The binder covered a patch of 7,8-dihydroneopterin aldolase from Bacteroidia where strands, a short helix and nearby loops meet, mixing aromatic side chains with polar groups and exposed backbone.

Target sequence: MTTQIRLDKMKFYAYHGVMEQERNVGNHFTVDLTITAPLEAATRTDALEDTINYAEVFAVVKREMDIPSRLLEHVGGRILASLKASFPQITALEVKVSKMSPPFGGDVESAAVILRETYKA

The starting design was a helical minibinder of 83 residues: SREELRDRKIAIHLESMVAHGADREEARRRLAFVRDVLVHSSPEVLEELRRLDSPEDIQYLFQREFGRRGADRSKVLARLAAQ

Backbone model:
């Protein structure tokens, strides 16, 4: 059995970027997350300790999003590192950090980075 | 007045920021800085701002105009630090 948890379109207002207007005015961001972990026991036990708590995952992501980075790759890297540290049972992660473009008539709706990691047992 | 218009639009933007997880007091401080940078906006920019009602449109205008007024930011930062 392969088990994954997804948190889709976690929304944040944050200040990542190199430009002064990005650091001072900020932007809307979304984070999409896929967590691969050995959660098969939870399918049988219905026990909270056998799964990964979605609220705790969101809190980790929020904490990292509240710390400005210059690059989306950097904040994405911090999210991956913090999630693995908080939930050692994670065997793979994929995160997409999207900076929403200026809201109207824009040629680009968003700019995003996708980071994928697989961890050894 | 020009100040009243900016304050109304800042209020709309502030509520959107908080709805998306910003700390209210930090957001207020940042928006006060943005407002002060934008104090010398042209009549054309102010008319554009008057027509905007969505938080996303207001955020875009603020970001655009903040970028244009780079030289004024250093002066506003000094005033905010003194308060």
């Amino acid at each position: 059995m392969t088990t994954q948890i997804r948190l889709d379109k976690m929304k944040f207002y944050a200040y990542h970027g190199v430009m002064e207007q990005e650091r001072n005015v900020g932007n809307h961001f979304t984070v999409d997350l896929t967590i691969t972990a050995p959660l098969e026991a939870a399918t049988r036990t219905d026990a909270l300790e056998d799964t990964i708590n979605y609220a705790e995952v969101f809190a980790v992501v929020k904490r990292e999003m509240d710390i400005p980075s210059r690059l989306l790759e950097h904040v994405g890297g911090r999210i991956l590192a913090s999630l693995k540290a908080s939930f050692p049972q994670i065997t793979a992660l994929e995160v997409k950090v999207s900076k929403m473009s200026p809201p109207f008539g824009g040629d680009v709706e968003s700019a995003a980075v996708i980071l994928r990691e697989t961890y050894k047992a | 007045s020009r100040e009243e218009l900016r304050d109304r639009k800042i209020a709309i933007h502030l509520e959107s920021m908080v709805a998306h997880g910003a700390d209210r007091e930090e957001a207020r401080r940042r928006l006060a800085f943005v407002r002060d940078v934008l104090v010398h906006s042209s009549p054309e920019v102010l008319e554009e701002l008057r027509r905007l009602d969505s938080p996303e449109d207001i955020q875009y205008l603020f970001q655009r105009e903040f970028g244009r007024r780079g030289a004024d930011r250093s002066k506003v930062l000094a005033r905010l630090a003194a308060q």

Its first helix lay against the target's Lys11, Phe12 and Tyr13, while its second and fourth helices met Tyr15 and the stretch from Glu20 to Asn27. All structures and binding effects here were predicted by computation, and none was measured in an experiment. Each trial made one mutation in the binder and was compared with the reference, the best design up to that point.

## Trial 1: Gln59 to Ile

Gln59, in the binder's fourth helix, rested on the target's Tyr13 and hydrogen-bonded to the backbone of Gly26. With Ile there, predicted binding was essentially unchanged, and the starting design remained the reference. Ile gave up that bond but lay against the target's Tyr13, Asn27 and His28. Elsewhere, hydrogen bonds formed to His28 and were lost from Arg23 and Asn27, so gains and losses may have cancelled.

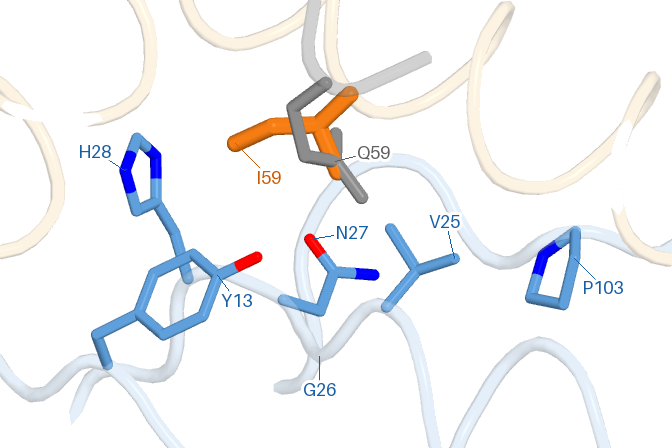
Gln59 to Ile beside Tyr13, Gly26, Asn27 and His28, with the old side chain gray, the new one orange and target residues blue. The close-ups each come from a single predicted structure, whose polar contacts are dashed; the discussion ignores those that don't recur across predictions.

## Trial 2: Gln63 to Phe

One turn along, Gln63 touched the target's Gln21 and Val25 and hydrogen-bonded to Asn27 and the Gly26 backbone. Phe was expected to hurt and was dropped. The variant had no reliable bound position, perhaps because a rigid ring was too bulky for this spot.

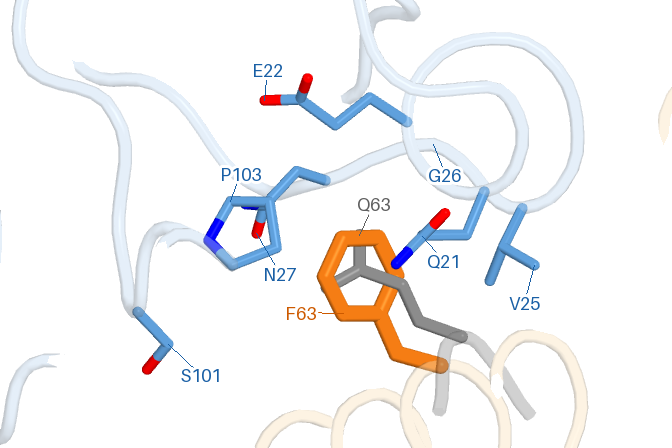
Gln63 to Phe near the target's Gln21, Val25, Gly26 and Asn27.

## Trial 3: Asp57 to Tyr

Asp57, also in the fourth helix, had no lasting contact with the target. Replacing it with Tyr sharply reduced predicted binding and left the binder's placement uncertain. The contacts offered no explanation, though Asp may have supported the binder's own fold.

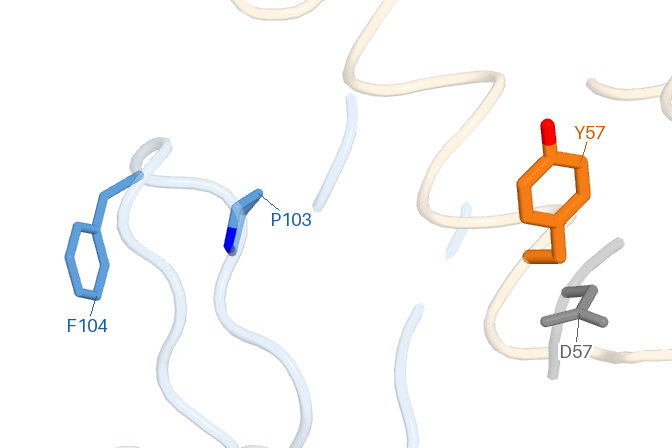
Asp57 to Tyr, with the target's Pro103 and Phe104.

## Trial 4: Gln63 to Ser

This mutation shortened Gln63, the residue that reached the target's Gln21, Val25, Gly26 and Asn27. Predicted binding improved, and the variant became the reference. Ser kept only the contact with Val25, while the binder's Val34 now met Val25 too and its Gln59 met Asn27. A smaller side chain probably let the surrounding helices settle better, outweighing the lost hydrogen bonds.

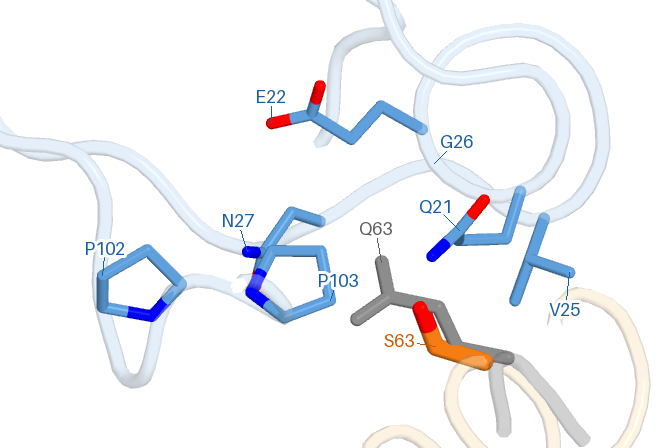
Gln63 to Ser, with the target's Gln21, Val25, Gly26 and Asn27.

## Trial 5: Arg30 to Leu

From the second helix, Arg30 lay against the target's Tyr15 and hydrogen-bonded to the backbone of Arg23. Leu was expected to hurt badly, and Arg stayed. No dependable complex emerged. Arg can both cover an aromatic ring and donate hydrogen bonds at its tip, a combination that the shorter, nonpolar Leu presumably could not replace.

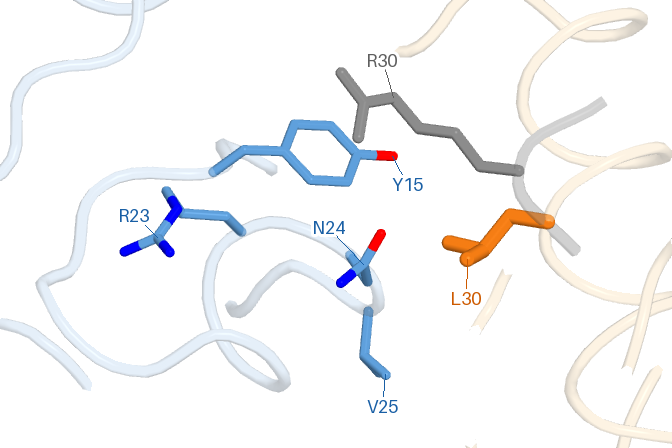
Arg30 to Leu near the target's Tyr15, Arg23 and Asn24.

## Trial 6: Val34 to Tyr

Val34, a turn further along that helix, touched the target's Val25. Predicted binding fell steeply with Tyr, and the model could not place the binder with confidence. A snug meeting of small hydrophobic side chains probably left no room for a large ring.

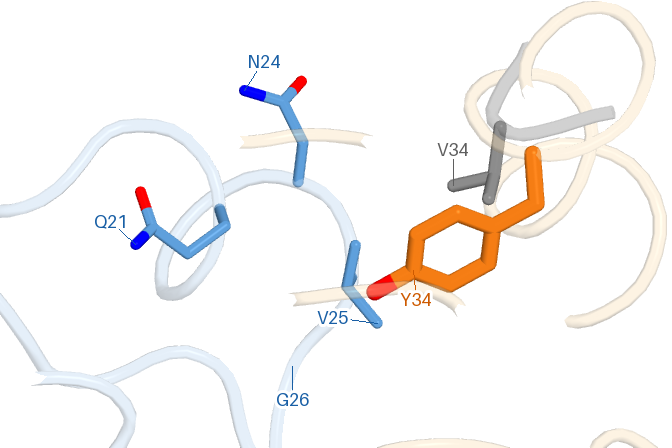
Val34 to Tyr, overlaid on the earlier design's pose, with the target's Gln21, Asn24 and Val25.

## Trial 7: His13 to Asp

In the first helix, the binder's His13 both leaned on and hydrogen-bonded to the target's Tyr13. The switch to Asp greatly reduced predicted binding. No clear binding arrangement remained; Asp may have been too short for the bond, and it put a negative charge where a ring had been.

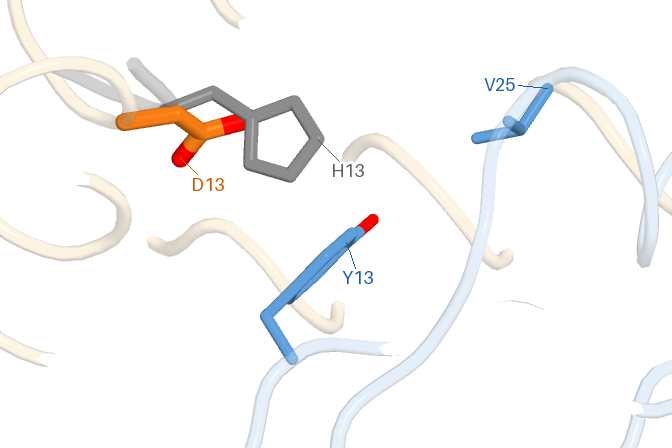
His13 to Asp, overlaid on the earlier design's pose, with the target's Tyr13 and Val25.

## Trial 8: Phe66 to Met

Phe66, in the fourth helix, covered Glu20, Gln21, Asn24 and Val25 on the target's short helix. Met was expected to hurt severely and was not kept. The complex became uncertain, suggesting that this surface needed a broad, flat ring more than hydrophobicity alone.

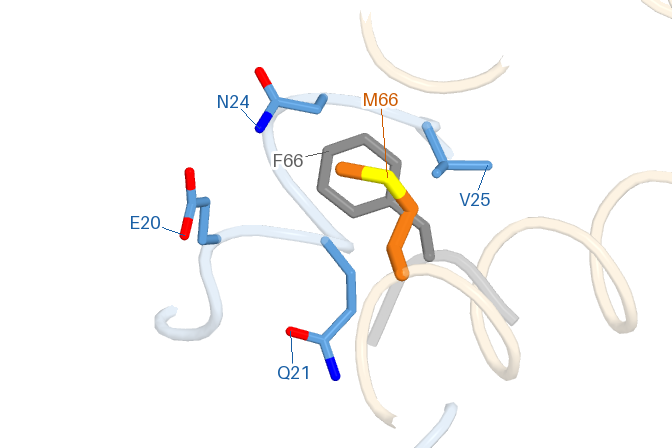
Phe66 to Met, with the target's Glu20, Gln21, Asn24 and Val25.

## Trial 9: Gly67 to Ser

Next door, Gly67 only grazed the target's Gln21. Ser reduced predicted binding, so Gly stayed. The new side chain pressed on Gln21 and the binder's Arg30 gained a bond to the target's Asn24 backbone, but the binder's Val34 and Ser63 both lost the target's Val25. Even this small addition may have wedged the surfaces apart.

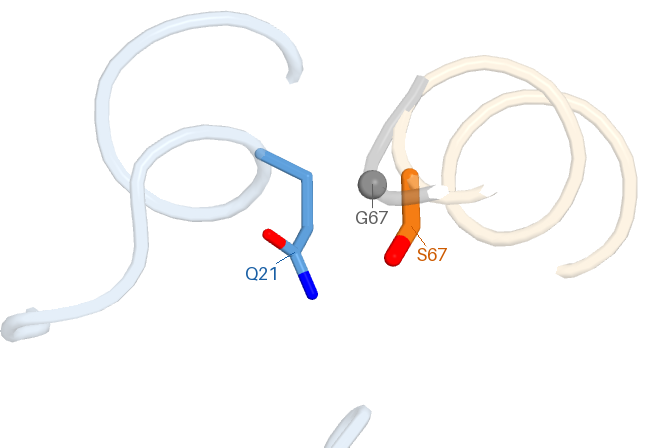
Gly67 to Ser beside the target's Gln21.

## Trial 10: Gln59 to His

Gln59 now touched the target's Tyr13 and Asn27 and still bonded to the Gly26 backbone. With His, predicted binding was much reduced, and no trustworthy pose was found. Since nonpolar Ile had been tolerated, the likelier problem was the shape of the ring rather than any lost hydrogen bond.

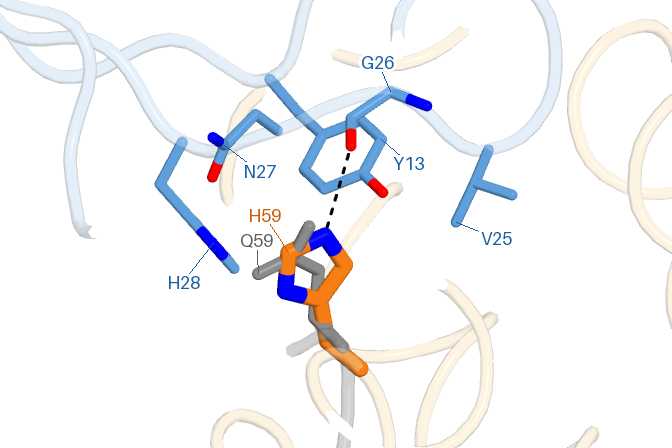
Gln59 to His among the target's Tyr13, Gly26, Asn27 and His28.

## Trial 11: Ser16 to Asp

Ser16, in the first helix, just brushed the target's His28. Asp left predicted binding about the same and was not carried forward. It did lie against His28 and form a hydrogen bond, but the cost of taking a carboxylate out of water may have offset the gain.

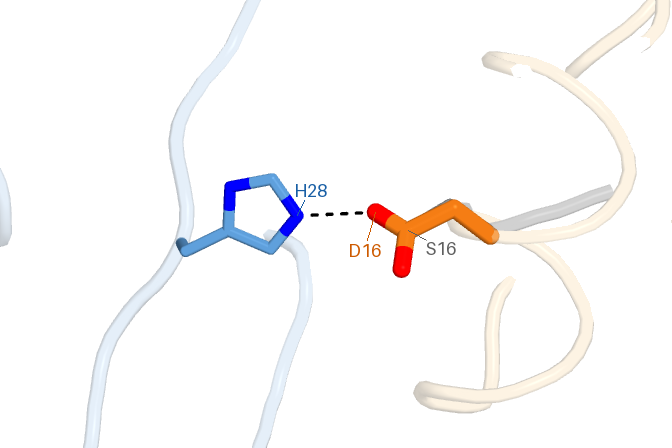
Ser16 to Asp next to the target's His28.

## Trial 12: Phe62 to Ile

The binder's Phe62, in the fourth helix, made only glancing contact with the target's Val25. Ile was expected to hurt a great deal, and the variant had no convincing docked position. So faint a contact could hardly explain this; a side chain branched close to the backbone may have disturbed packing between the binder's helices.

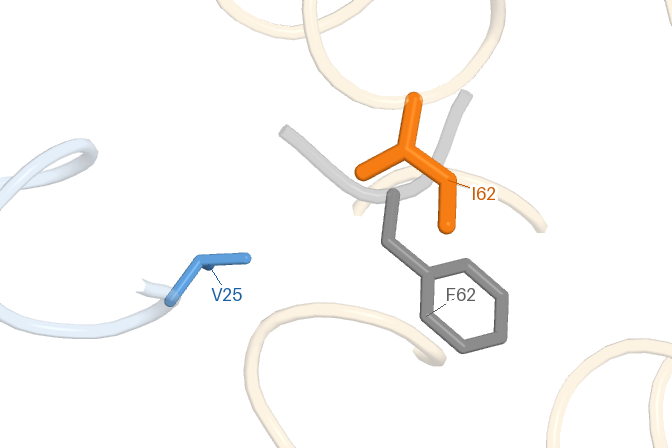
Phe62 to Ile, with the target's Val25.

## Trial 13: His20 to Trp

At the end of the first helix, the binder's His20 touched the target's Lys11 and Phe12 and shared a backbone-to-backbone hydrogen bond with Tyr13. Trp greatly improved predicted binding and joined Ser63 in the new reference. It kept those interactions and spread over the target's Tyr13, His28, Phe29 and Thr30. The larger ring probably filled strand surface that His had left uncovered. Elsewhere, the binder's Ser16 bonded to His28, and its Gln59 let go of Asn27.

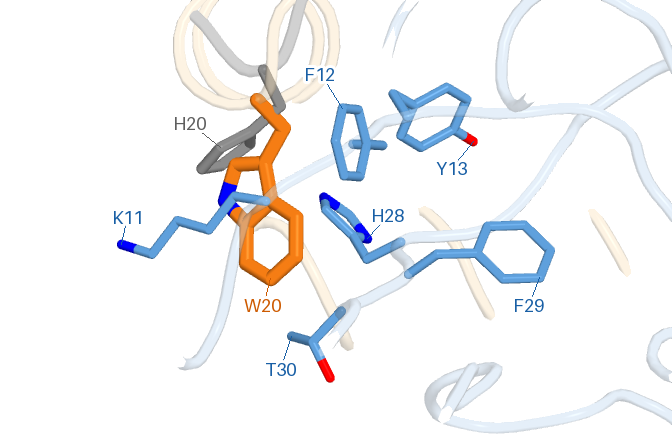
His20 to Trp against the target's Lys11, Phe12, Tyr13, His28, Phe29 and Thr30.

## Trial 14: Ser63 to Gly

Ser63 sat against the target's Val25. Trimming it to Gly reduced predicted binding, so Ser was retained. Gly scarcely reached the target's Gln21 and Val25, and it also tends to loosen helices. Together with the Gln and Phe results, this suggested a space suited to a small side chain, with some cost for leaving it empty.

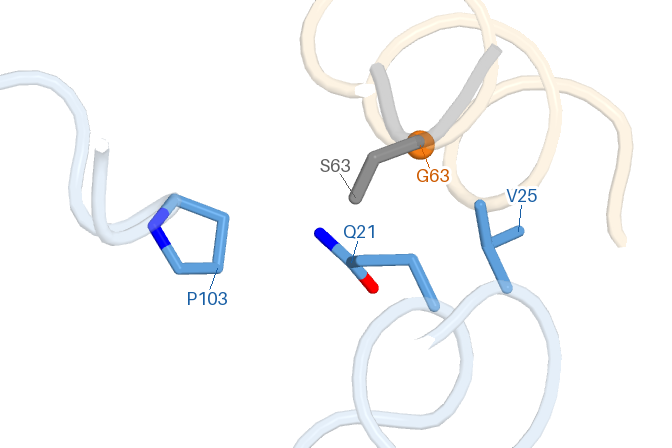
Ser63 to Gly near the target's Gln21, Val25 and Pro103.

## Trial 15: Arg73 to Lys

Arg73, in the fourth helix, had touched the target's Glu20 at the start but no longer held any steady contact. Lys made no real difference to predicted binding, and the reference stood. It too stayed clear of the target, as might be expected of a charge-preserving swap outside the interface.

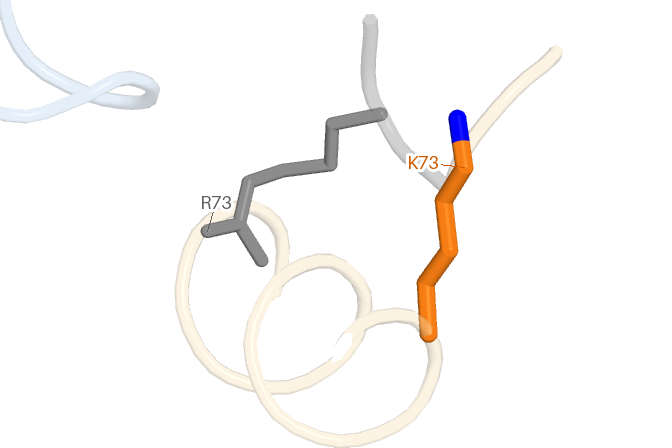
Arg73 to Lys, with the old binder overlaid on the new pose and no target residue near enough to draw.

## Trial 16: Gln59 to Ser

In this reference, Gln59 lay on the target's Tyr13 and His28 and bonded to the Gly26 backbone. Shortening it to Ser was expected to hurt, and Gln remained. Ser only skimmed its neighbours, and new contacts from the binder's Glu56 and Tyr60, to the target's His28 and Pro103 respectively, did not compensate. The site seemed to need filling, as Gln and Ile managed, but without a ring like that of His.

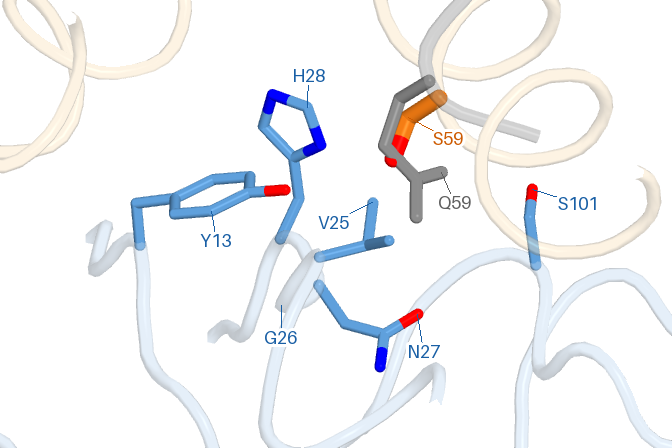
Gln59 to Ser, with the target's Tyr13, Val25, Gly26 and His28.

## Trial 17: Phe62 to His

The binder's Phe62 still barely reached the target's Val25. Predicted binding was improved by His, which entered the reference. His had no steady target contact itself, but the binder's Arg30 bonded to the Asn24 backbone, Glu56 met His28 and Tyr60 met Ser101, while His13 lost its packing against Tyr13. The benefit was probably indirect: unlike Ile, a smaller flat ring may have preserved the fold while letting the helices adjust.

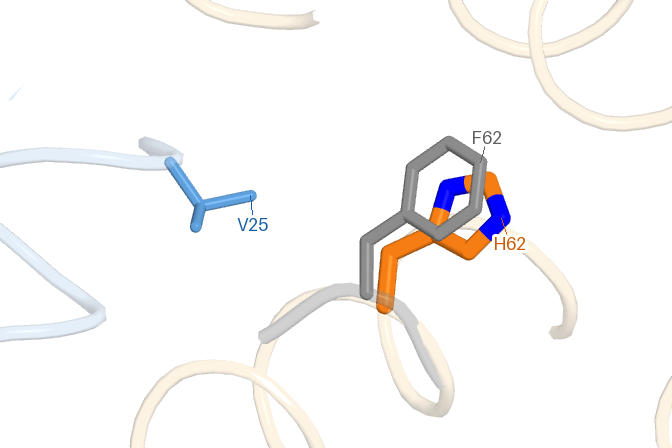
Phe62 to His, with the target's Val25.

## Trial 18: Ala22 to Glu

Ala22, in the loop after the first helix, lightly touched the target's Tyr13. Glu brought a large drop in predicted binding and was discarded. The binder's position was unresolved, possibly because a long, charged side chain crowded this turn or was repelled by the target's nearby Asp66.

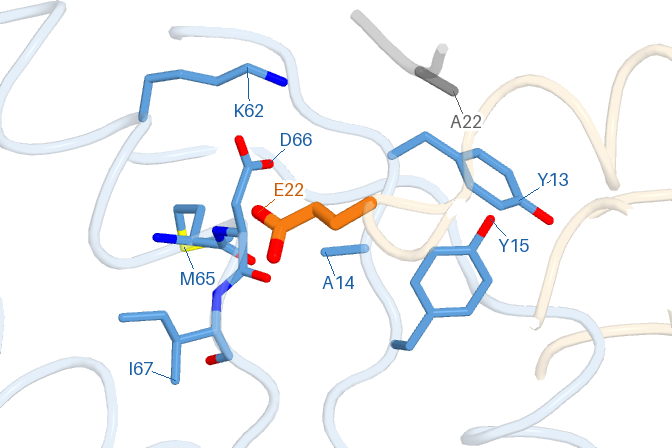
Ala22 to Glu, overlaid on the earlier design's pose, with the target's Tyr13, Tyr15, Lys62 and Asp66.

## What the target wanted

The best design carried Gln63 to Ser, His20 to Trp and Phe62 to His. Its interface was modelled with confidence, and its predicted binding was greatly improved over the start.

Final sequence: SREELRDRKIAIHLESMVAWGADREEARRRLAFVRDVLVHSSPEVLEELRRLDSPEDIQYLHSREFGRRGADRSKVLARLAAQ

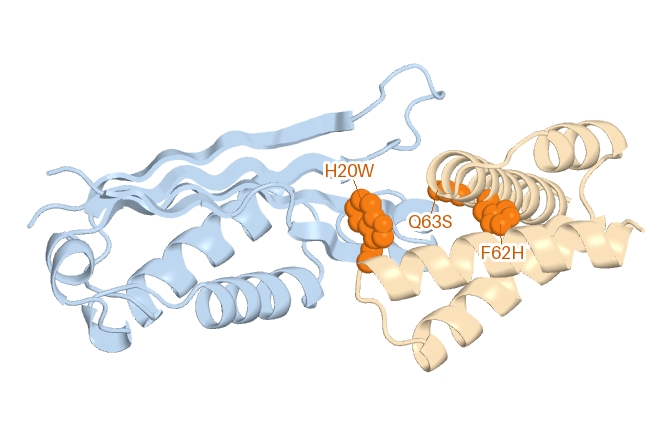
The final complex, with the target pale blue, the binder pale orange and side chains that differ from the start as orange spheres.

The predictions favored a large aromatic, Trp, at binder position 20, spanning the target's strands from Lys11 to Tyr13 and His28 to Thr30. They also favored keeping the binder's His13 bonded to the target's Tyr13, Arg30 between Tyr15 and the backbone of Arg23 and Asn24, and the flat ring of Phe66 on the short helix. Binder position 59 suited a medium-sized side chain without a ring, such as Gln or Ile.

Around the target's Gln21 and Val25, small binder residues fared best: Val34, Ser63 and Gly67. Added bulk there was expected to hurt, as were Gly at 63 and acidic residues at 13 or 22. Binder positions with little direct contact also called for care, since the predictions preferred Asp to Tyr at 57, and His to either Phe or Ile at 62.